The target is a DUF533 domain-containing protein from Clostridium.

Target sequence: MQINEILKTETAKRNFLMGLVFLAKVDGVVDETERTFFLNAASSLQLSSESVNEINSCWNKEVMPEINFDNKEEKLFFILQAVQLCSVDGGYTEKERLFIHELAKKLGLKSDSVEKIEAWVERGIQWQAEGNQLLKMEA

Starting minibinder: SFNYKILEVFLIFLRLFRANKKKIKKIEEEGAGGEESKEEKKKLKKKMKIILMMFEMFIKFFKKLEEEEEEEKQ

Computed backbone of the complex, before any changes:
């Protein structure tokens, strides 16, 4: 399944990017370079100027606006990407986990589904680490 | 199409970007304030800017390829 096949509408892409902005803010201080990343992505996806402005305004907001998606596949894809982003370099924090579980709850996803995603991401990290260790063995 | 590639590339580069940001945060949480820690944080911040530049280059290349394909169809 291709990413564009999952997020088909401008609204889905906008809401996806807005959710990821608030996820980035969970870690604390806003990074101007990261802000530019999101602006470039939104502009390159040919989103309307209204949608780009709405995404960019999220950097200055304390309260996340309500976001939703049209179907379960989009909701799961969003949570999957969110968990992967938080898990980079081995550091899925409790603060991030609580934020993601709250997002999933608001989207109507079962906690069990989020836990399955988290387990899958953790197994993927372990699989990559094992692969890297194989490259370090004496031959 | 190029639109699905843009979002996929964005997520790949954003994961690389966030990995460096998390390393900086770990250094700061450990309370290290020495010259070695300052130099390491500086290198990580430079990597983050390079990652953004690479993403911008990919966007430009995808747009140029799309323009060339449309011109060939005419």
């Amino acid at each position: 399944m291709q990413i564009n096949e999952i997020l088909k509408t401008e609204t889905a892409k906008r809401n996806f990017l807005m959710g990821l902005v608030f996820l980035a803010k969970v870690d604390g201080v806003v990074d101007e370079t990261e802000r530019t990343f999101f602006l470039n992505a939104a502009s390159s996806l040919q989103l309307s100027s209204e949608s780009v402005n709405e995404i960019n305004s999220c950097w200055n907001k304390e309260v996340m606006p309500e976001i939703n998606f049209d179907n379960k596949e989009e909701k799961l894809f969003f949570i999957l990407q969110a968990v992967q982003l938080c898990s980079v370099d081995g550091g899925y924090t409790e603060k991030e986990r609580l934020f993601i579980h709250e997002l999933a709850k608001k989207l109507g996803l079962k906690s069990d589904s989020v836990e399955k995603i988290e387990a899958w991401v953790e197994r993927g990290i372990q699989w990559q680490a094992e692969g890297n260790q194989l490259l370090k063995m004496e031959a | 199409s190029f639109n699905y590639k843009i979002l996929e590339v964005f997520l790949i580069f954003l994961r690389l970007f966030r990995a460096n940001k998390k390393k900086i945060k770990k250094i700061e949480e450990e309370g290290a304030g020495g010259e070695e820690s300052k130099e390491e944080k500086k290198k990580l911040k430079k990597k983050m800017k390079i990652i953004l530049m690479m993403f911008e280059m990919f966007i430009k290349f995808f747009k140029k390829l799309e323009e060339e394909e449309e011109e060939e169809k005419q």

All structures and outcomes described here were computed, and none was measured by experiment.

The first variant put glutamine in place of Phe10, aspartate in place of Leu11 and lysine in place of Arg18 on the binder's first helix, and arginine in place of Lys49 on its second. Phe10 and Leu11 had covered hydrophobic target residues including Phe16, Phe37 and Phe38, while Arg18 formed salt bridges with the target's Asp27, Glu34 and Glu96. Predicted affinity decreased sharply. The binder shifted pose, and positions 10, 11 and 18 lost steady contact, probably because nonpolar packing and charge pairing were disturbed together.

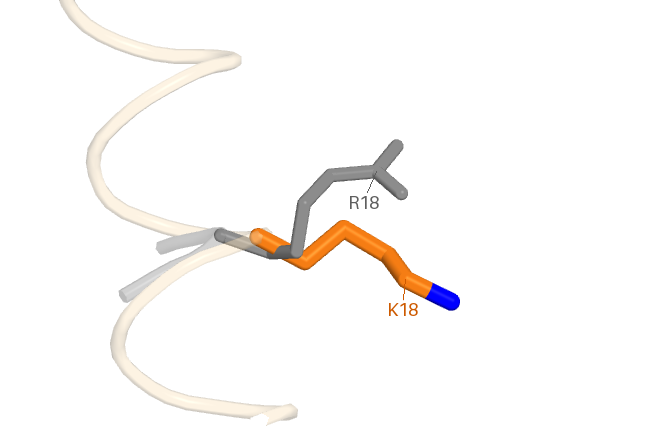
Lysine (orange) in place of Arg18 (gray), with the old binder laid onto the new pose and no target residue (otherwise blue) near enough to draw. In every panel, a dashed line is a polar contact in that particular model; the text goes by what most predictions agree on, which may be fewer bonds.

Again from the starting design, serine went in place of Asn3, leucine in place of Arg18 and glutamine in place of Lys26, which had paired with the target's Asp89. The modelled interface deteriorated greatly. Leu18 touched the target's Leu85, but Gln26 found no partner. Removing positive charges from beside an acidic surface was the likely cost.

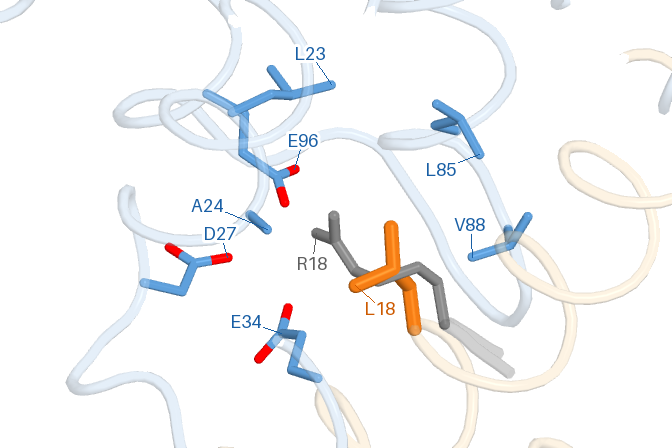
Leucine in place of Arg18, with target Asp27, Glu34, Leu85 and Glu96.

Next came histidine in place of Asn3, threonine in place of Phe10, tryptophan in place of Arg18 and histidine in place of Ile59, a second-helix residue lying against the target's Asn40 and Ser44. Predicted binding was reduced. Trp18 packed among the target's Leu23, Ala24, Leu85 and Cys86 and hydrogen-bonded to Glu34, perhaps making up for part of the lost salt bridges.

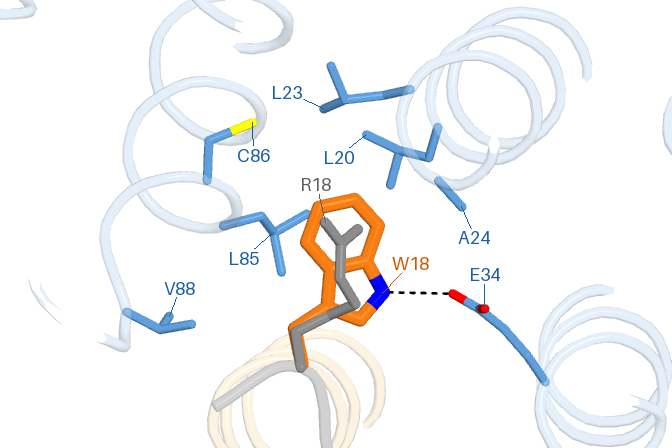
Tryptophan in place of Arg18, with target Leu23, Ala24, Glu34 and Leu85.

Another variant carried glutamate in place of Lys5, phenylalanine in place of Leu11, arginine in place of Lys22 and aspartate in place of Glu56. Lys22 had bound the target's Glu96 and the backbone of Cys86 and Gly91, and Glu56 had hydrogen-bonded to its Asn40. Predicted affinity decreased steeply. Arg22 kept its bonds and Phe11 gained packing, while the shorter Asp56 lost its hydrogen bond. These contacts hardly explained so large a fall.

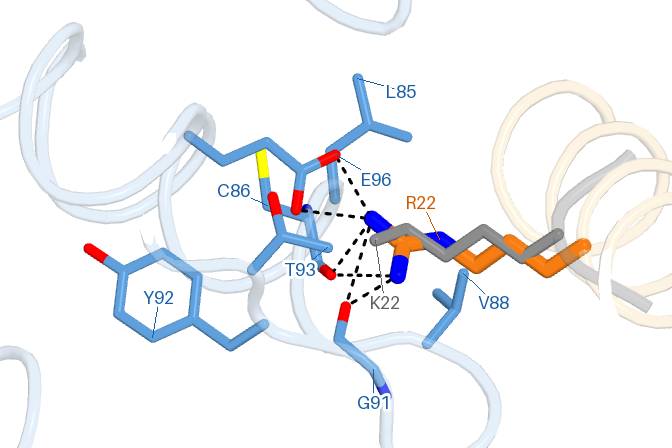
Arginine in place of Lys22, with target Cys86, Gly91 and Glu96.

Aspartate in place of Ile6 and phenylalanine in place of the binder's Leu7, both beside the target's Leu45, were combined with glutamine in place of Arg15 and leucine in place of Phe55. Arg15 had hydrogen-bonded to the target's Gln81, and Phe55 had rested on its Phe37. Predicted binding was greatly reduced. No reliable pose emerged, so the cause could not be traced.

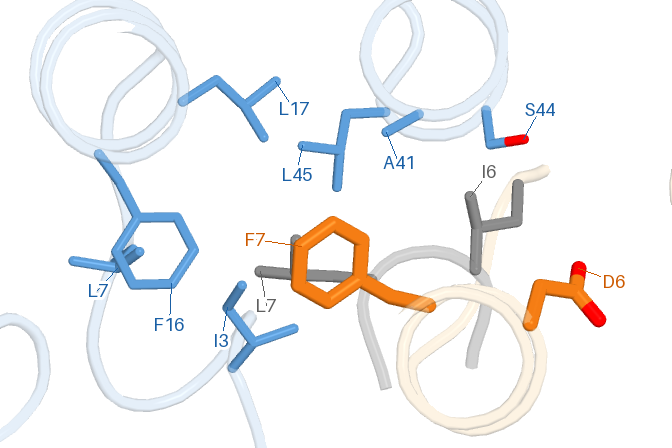
Phenylalanine in place of binder Leu7 and aspartate in place of Ile6, with target Ile3, Phe16 and Leu45.

The next edits were glutamine in place of Ile6, valine in place of Phe10, tyrosine in place of Phe17 and tyrosine in place of Glu56. Phe17 had lain across the target's Thr33, Glu34 and Phe37. Predicted binding was essentially unchanged. Tyr17 added a hydrogen bond to the target's Asp31, and Val10 still reached its Phe37 and Ala41. A ring at position 10 was evidently dispensable in this combination.

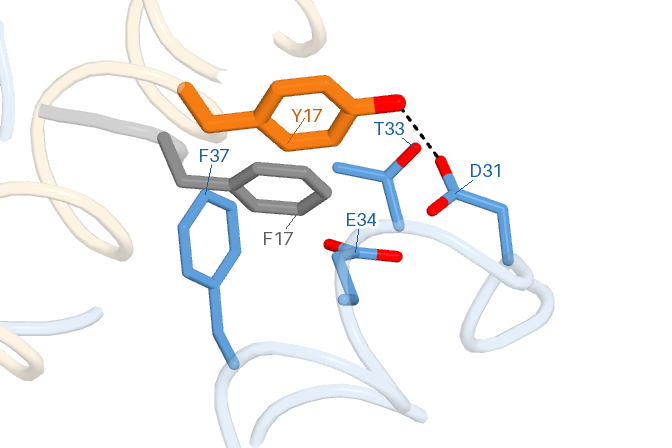
Tyrosine in place of Phe17, with target Asp31, Thr33, Glu34 and Phe37.

Aspartate in place of Asn3, which had only grazed the target near Asn4 and Leu45, came with glutamine in place of Glu56 and leucine in place of Ile59. Predicted affinity increased, and this variant became the running best. Asp3 formed a salt bridge with the target's Lys13, while Gln56 and Leu59 kept their predecessors' contacts. The new charge pair was a plausible cause, though it was not tested alone.

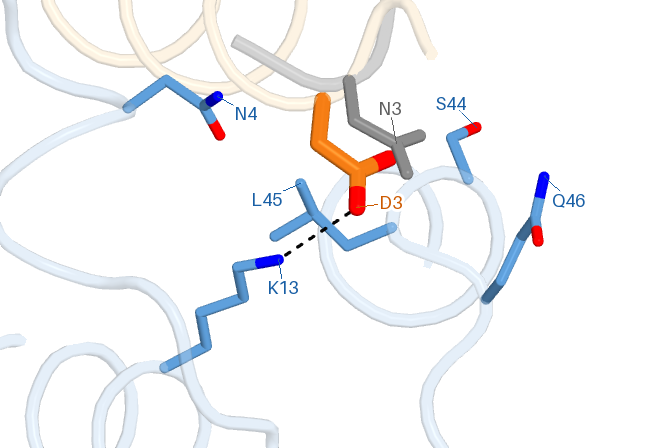
Aspartate in place of Asn3, with target Asn4, Lys13 and Leu45.

This design received leucine in place of Phe10, tyrosine in place of Phe13, which bordered the target's Phe37, and lysine in place of Arg15. The modelled interface deteriorated markedly. Leu10 no longer reached the target's Leu17 or Phe38, and Lys15 bonded to Gln84 instead of Gln81. The binder's Arg18 and Lys26 also lost salt bridges to the target's Glu34 and Asp89, suggesting a less favorable seating of the helix.

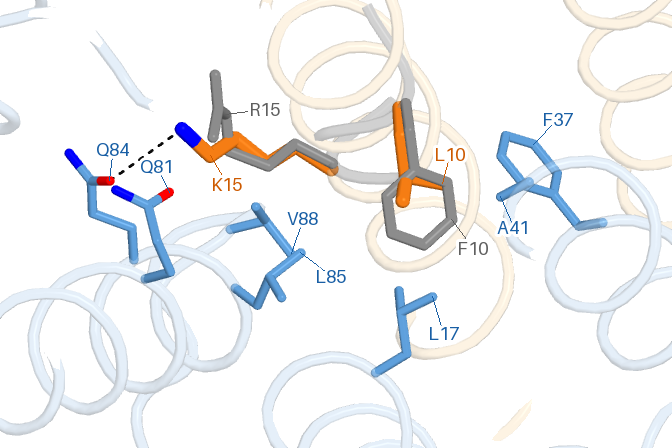
Lysine in place of Arg15 and leucine in place of Phe10, with target Phe37, Ala41, Gln81 and Gln84.

Valine in place of Ile6, lysine in place of Leu11, arginine in place of Lys26 and valine in place of Leu59 followed. Leu11 had touched the target's Phe16 and Gln81. Predicted affinity held about level, and the running best stayed. Arg26 preserved the pairing with the target's Asp89. Lys11 lay against its Phe77 and Gln81, where lysine's long hydrocarbon stem could presumably stand in for leucine.

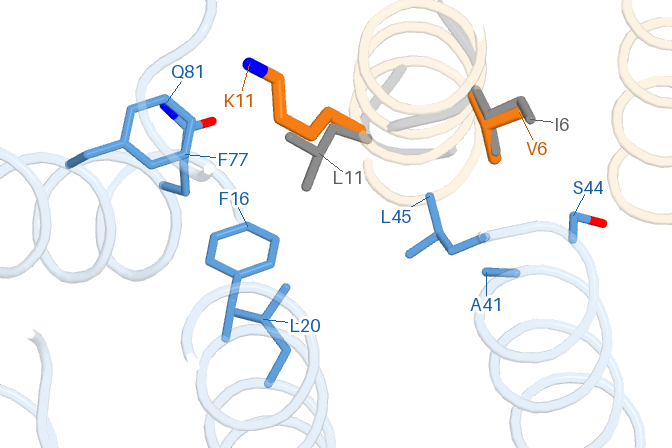
Lysine in place of Leu11 and valine in place of Ile6, with target Phe16, Leu45, Phe77 and Gln81.

Leucine in place of Arg18 returned, alongside asparagine in place of Lys23, alanine in place of Leu52 and isoleucine in place of Leu59. Arg18 had paired with the target's Glu34, Lys23 had touched Asp89, and Leu52 had covered Thr33, Thr36 and Phe37. Predicted binding was much reduced. Asn23 hydrogen-bonded to the target's Asp89, but the salt bridges at binder positions 18 and 26 vanished and Ala52 scarcely reached the target. Both losses probably contributed.

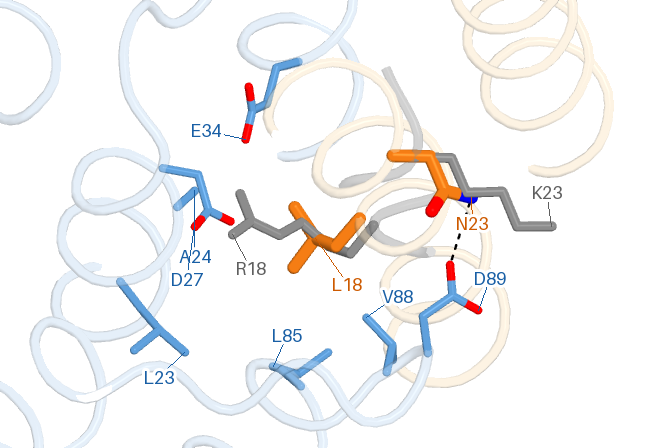
Leucine in place of Arg18 and asparagine in place of Lys23, with target Glu34, Leu85 and Asp89.

A further variant had leucine in place of Ile6, tryptophan in place of Leu14 and alanine in place of Lys21. Leu14 had sat between the target's Phe38 and Leu85, and Lys21 had bound its Glu34 and the backbone of Val29. There was a large decrease in predicted affinity. Trp14 touched more of the target, but its bulk may have displaced the helix, since the binder's Lys22 and Lys23 lost packing. Ala21 could make neither of lysine's bonds.

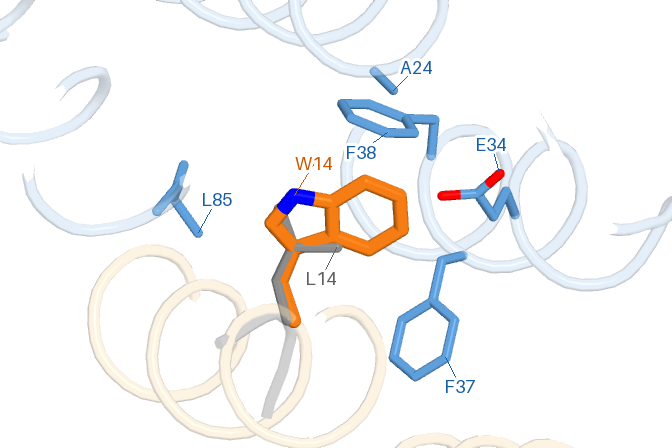
Tryptophan in place of Leu14, with target Glu34, Phe37, Phe38 and Leu85.

Isoleucine in place of Phe13, phenylalanine in place of Leu52 and methionine in place of Phe55 altered residues that all touched the target's Phe37. The modelled interface deteriorated severely. Phe52 and the unedited Phe17 lost contact with that ring, and Met55 no longer reached the target's Ala41. The nonpolar enclosure of Phe37 had apparently loosened.

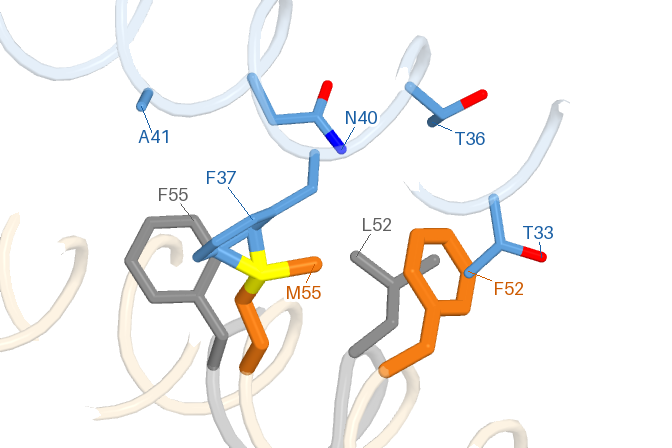
Phenylalanine in place of Leu52 and methionine in place of Phe55, with target Thr33, Thr36, Phe37 and Ala41.

Along the first helix came alanine in place of Tyr4, isoleucine in place of Leu7, histidine in place of Phe13 and isoleucine in place of Lys25. These residues had touched the target at Asn4, at Ile3 and Leu45, at Phe37 and at Asp27, respectively. Predicted binding was improved, and the variant became the running best. Ile7 nestled against the target's Leu7, Lys13 and Leu45, while Ala4 and the binder's Ser1 met the target's Glu5. His13 and Ile25 kept the old partners. A closer fit at the start of the helix may have helped, although no single edit could be credited.

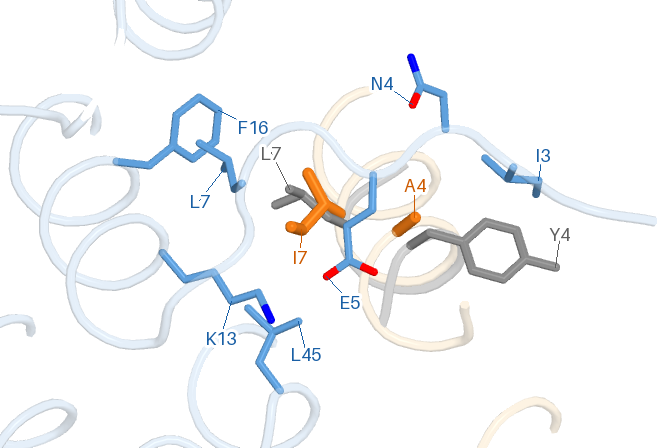
Isoleucine in place of binder Leu7 and alanine in place of Tyr4, with target Glu5, Leu7, Lys13 and Leu45.

The new running best was given tryptophan in place of Asp3, the partner of the target's Lys13, with tryptophan in place of Ile25 and tyrosine in place of Leu59. Predicted affinity decreased substantially. Trp3 lay on the target's Ser44, Leu45 and Gln46, Trp25 moved to Thr93, and Tyr59 missed Asn40. The large rings seemed a poor exchange for the salt bridge and the fit near the target's Glu5.

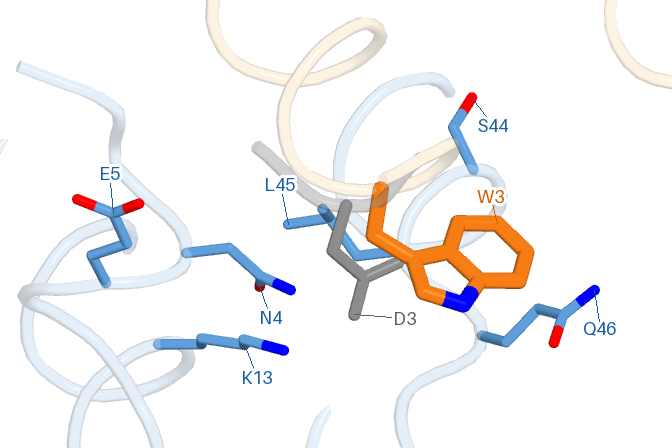
Tryptophan in place of Asp3, with target Lys13, Ser44, Leu45 and Gln46.

Arginine in place of Lys26 was then combined with alanine in place of Glu36, which had no steady partner, and threonine in place of Ile51, beside the target's Phe37. Predicted binding was about the same, so the edits were not kept. Arg26 still paired with the target's Asp89 and Thr51 still touched Phe37, which probably explained the tolerance.

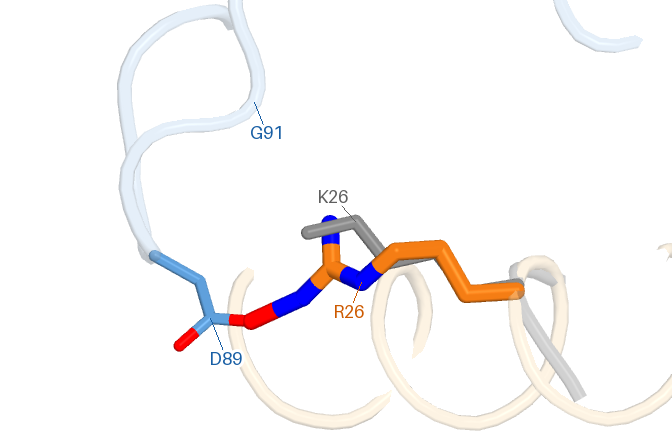
Arginine in place of Lys26, with target Asp89 and Gly91.

Arginine in place of Lys26 also accompanied leucine in place of Glu8 and valine in place of Ile24, two residues without steady target contact. The modelled interface changed little, and the running best stood. Leu8 reached the target's Ile3 to no evident net benefit, and either positive side chain again appeared to suit Asp89.

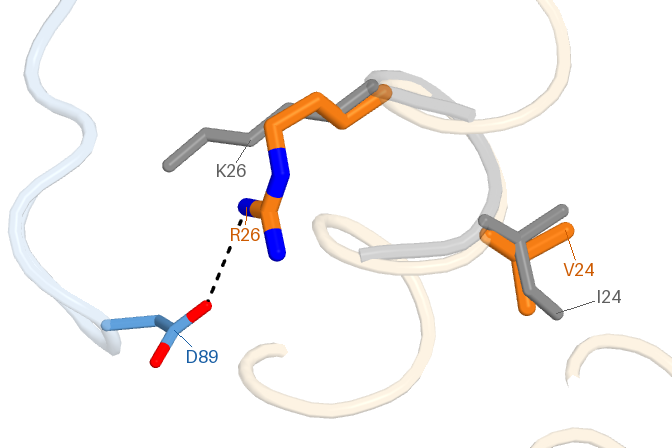
Arginine in place of Lys26 and valine in place of Ile24, with target Asp89.

Leucine in place of Phe17 came with glutamate in place of Lys49, tyrosine in place of Phe55 and tyrosine in place of Gln56. Both phenylalanines had flanked the target's Phe37, whereas the other two residues had only brushed the surface. Predicted affinity decreased. Tyr55 kept its contacts, but Leu17 lost the target's Thr33 and the binder's Ile51 left Phe37, suggesting thinner packing around that ring.

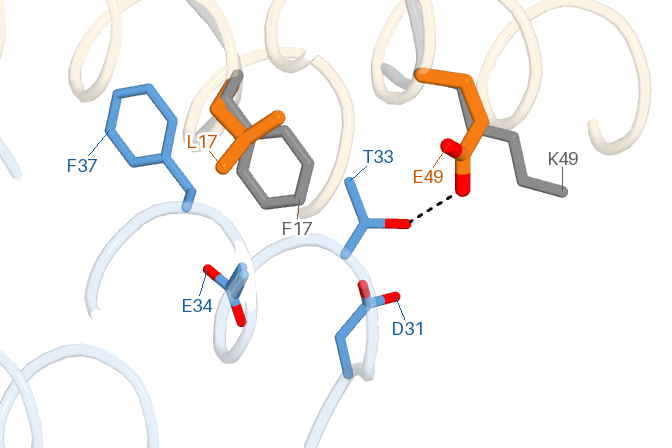
Leucine in place of Phe17 and glutamate in place of Lys49, with target Thr33, Glu34 and Phe37.

The best design overall carried Asp3, Gln56 and Leu59 from the first improvement, and Ala4, Ile7, His13 and Ile25 from the second.

Final sequence: SFDAKIIEVFLIHLRLFRANKKKIIKIEEEGAGGEESKEEKKKLKKKMKIILMMFQMFLKFFKKLEEEEEEEKQ

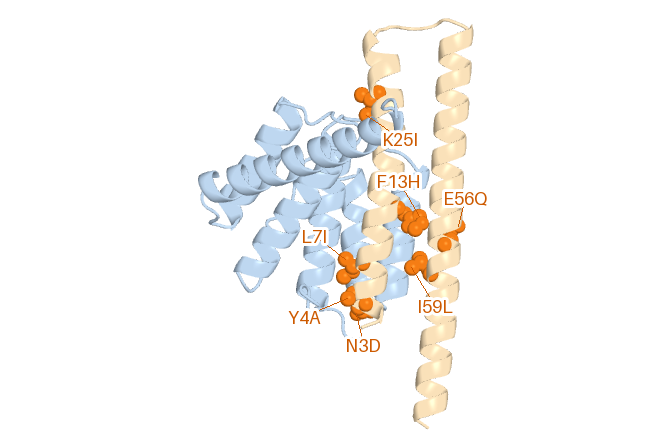
The final complex, with the target pale blue, the binder pale orange and side chains that differ from the start as orange spheres.

The predictions favored a binder that covered the target's hydrophobic surface around Phe37, Phe38, Leu45 and Leu85 and matched the charges beside it, although edits always came in groups, leaving each preference an inference. The packing came from the binder's Ile7, Phe10, Leu11, Leu14, Leu52 and Phe55, with an aromatic ring at 17. The acidic patch of target Asp27, Glu34, Asp89 and Glu96 favored Arg18, lysines at 21 and 22, and lysine or arginine at 26. Binder Arg15 suited the target's Gln81, and Asp3 its Lys13. Positions 6, 10 and 11 tolerated some substitutions, but every variant that replaced Arg15, Arg18, Leu52 or Phe55 had lower predicted affinity. The changes to avoid were removing charge partners, thinning the packing around the target's Phe37 and adding bulk merely to touch more surface.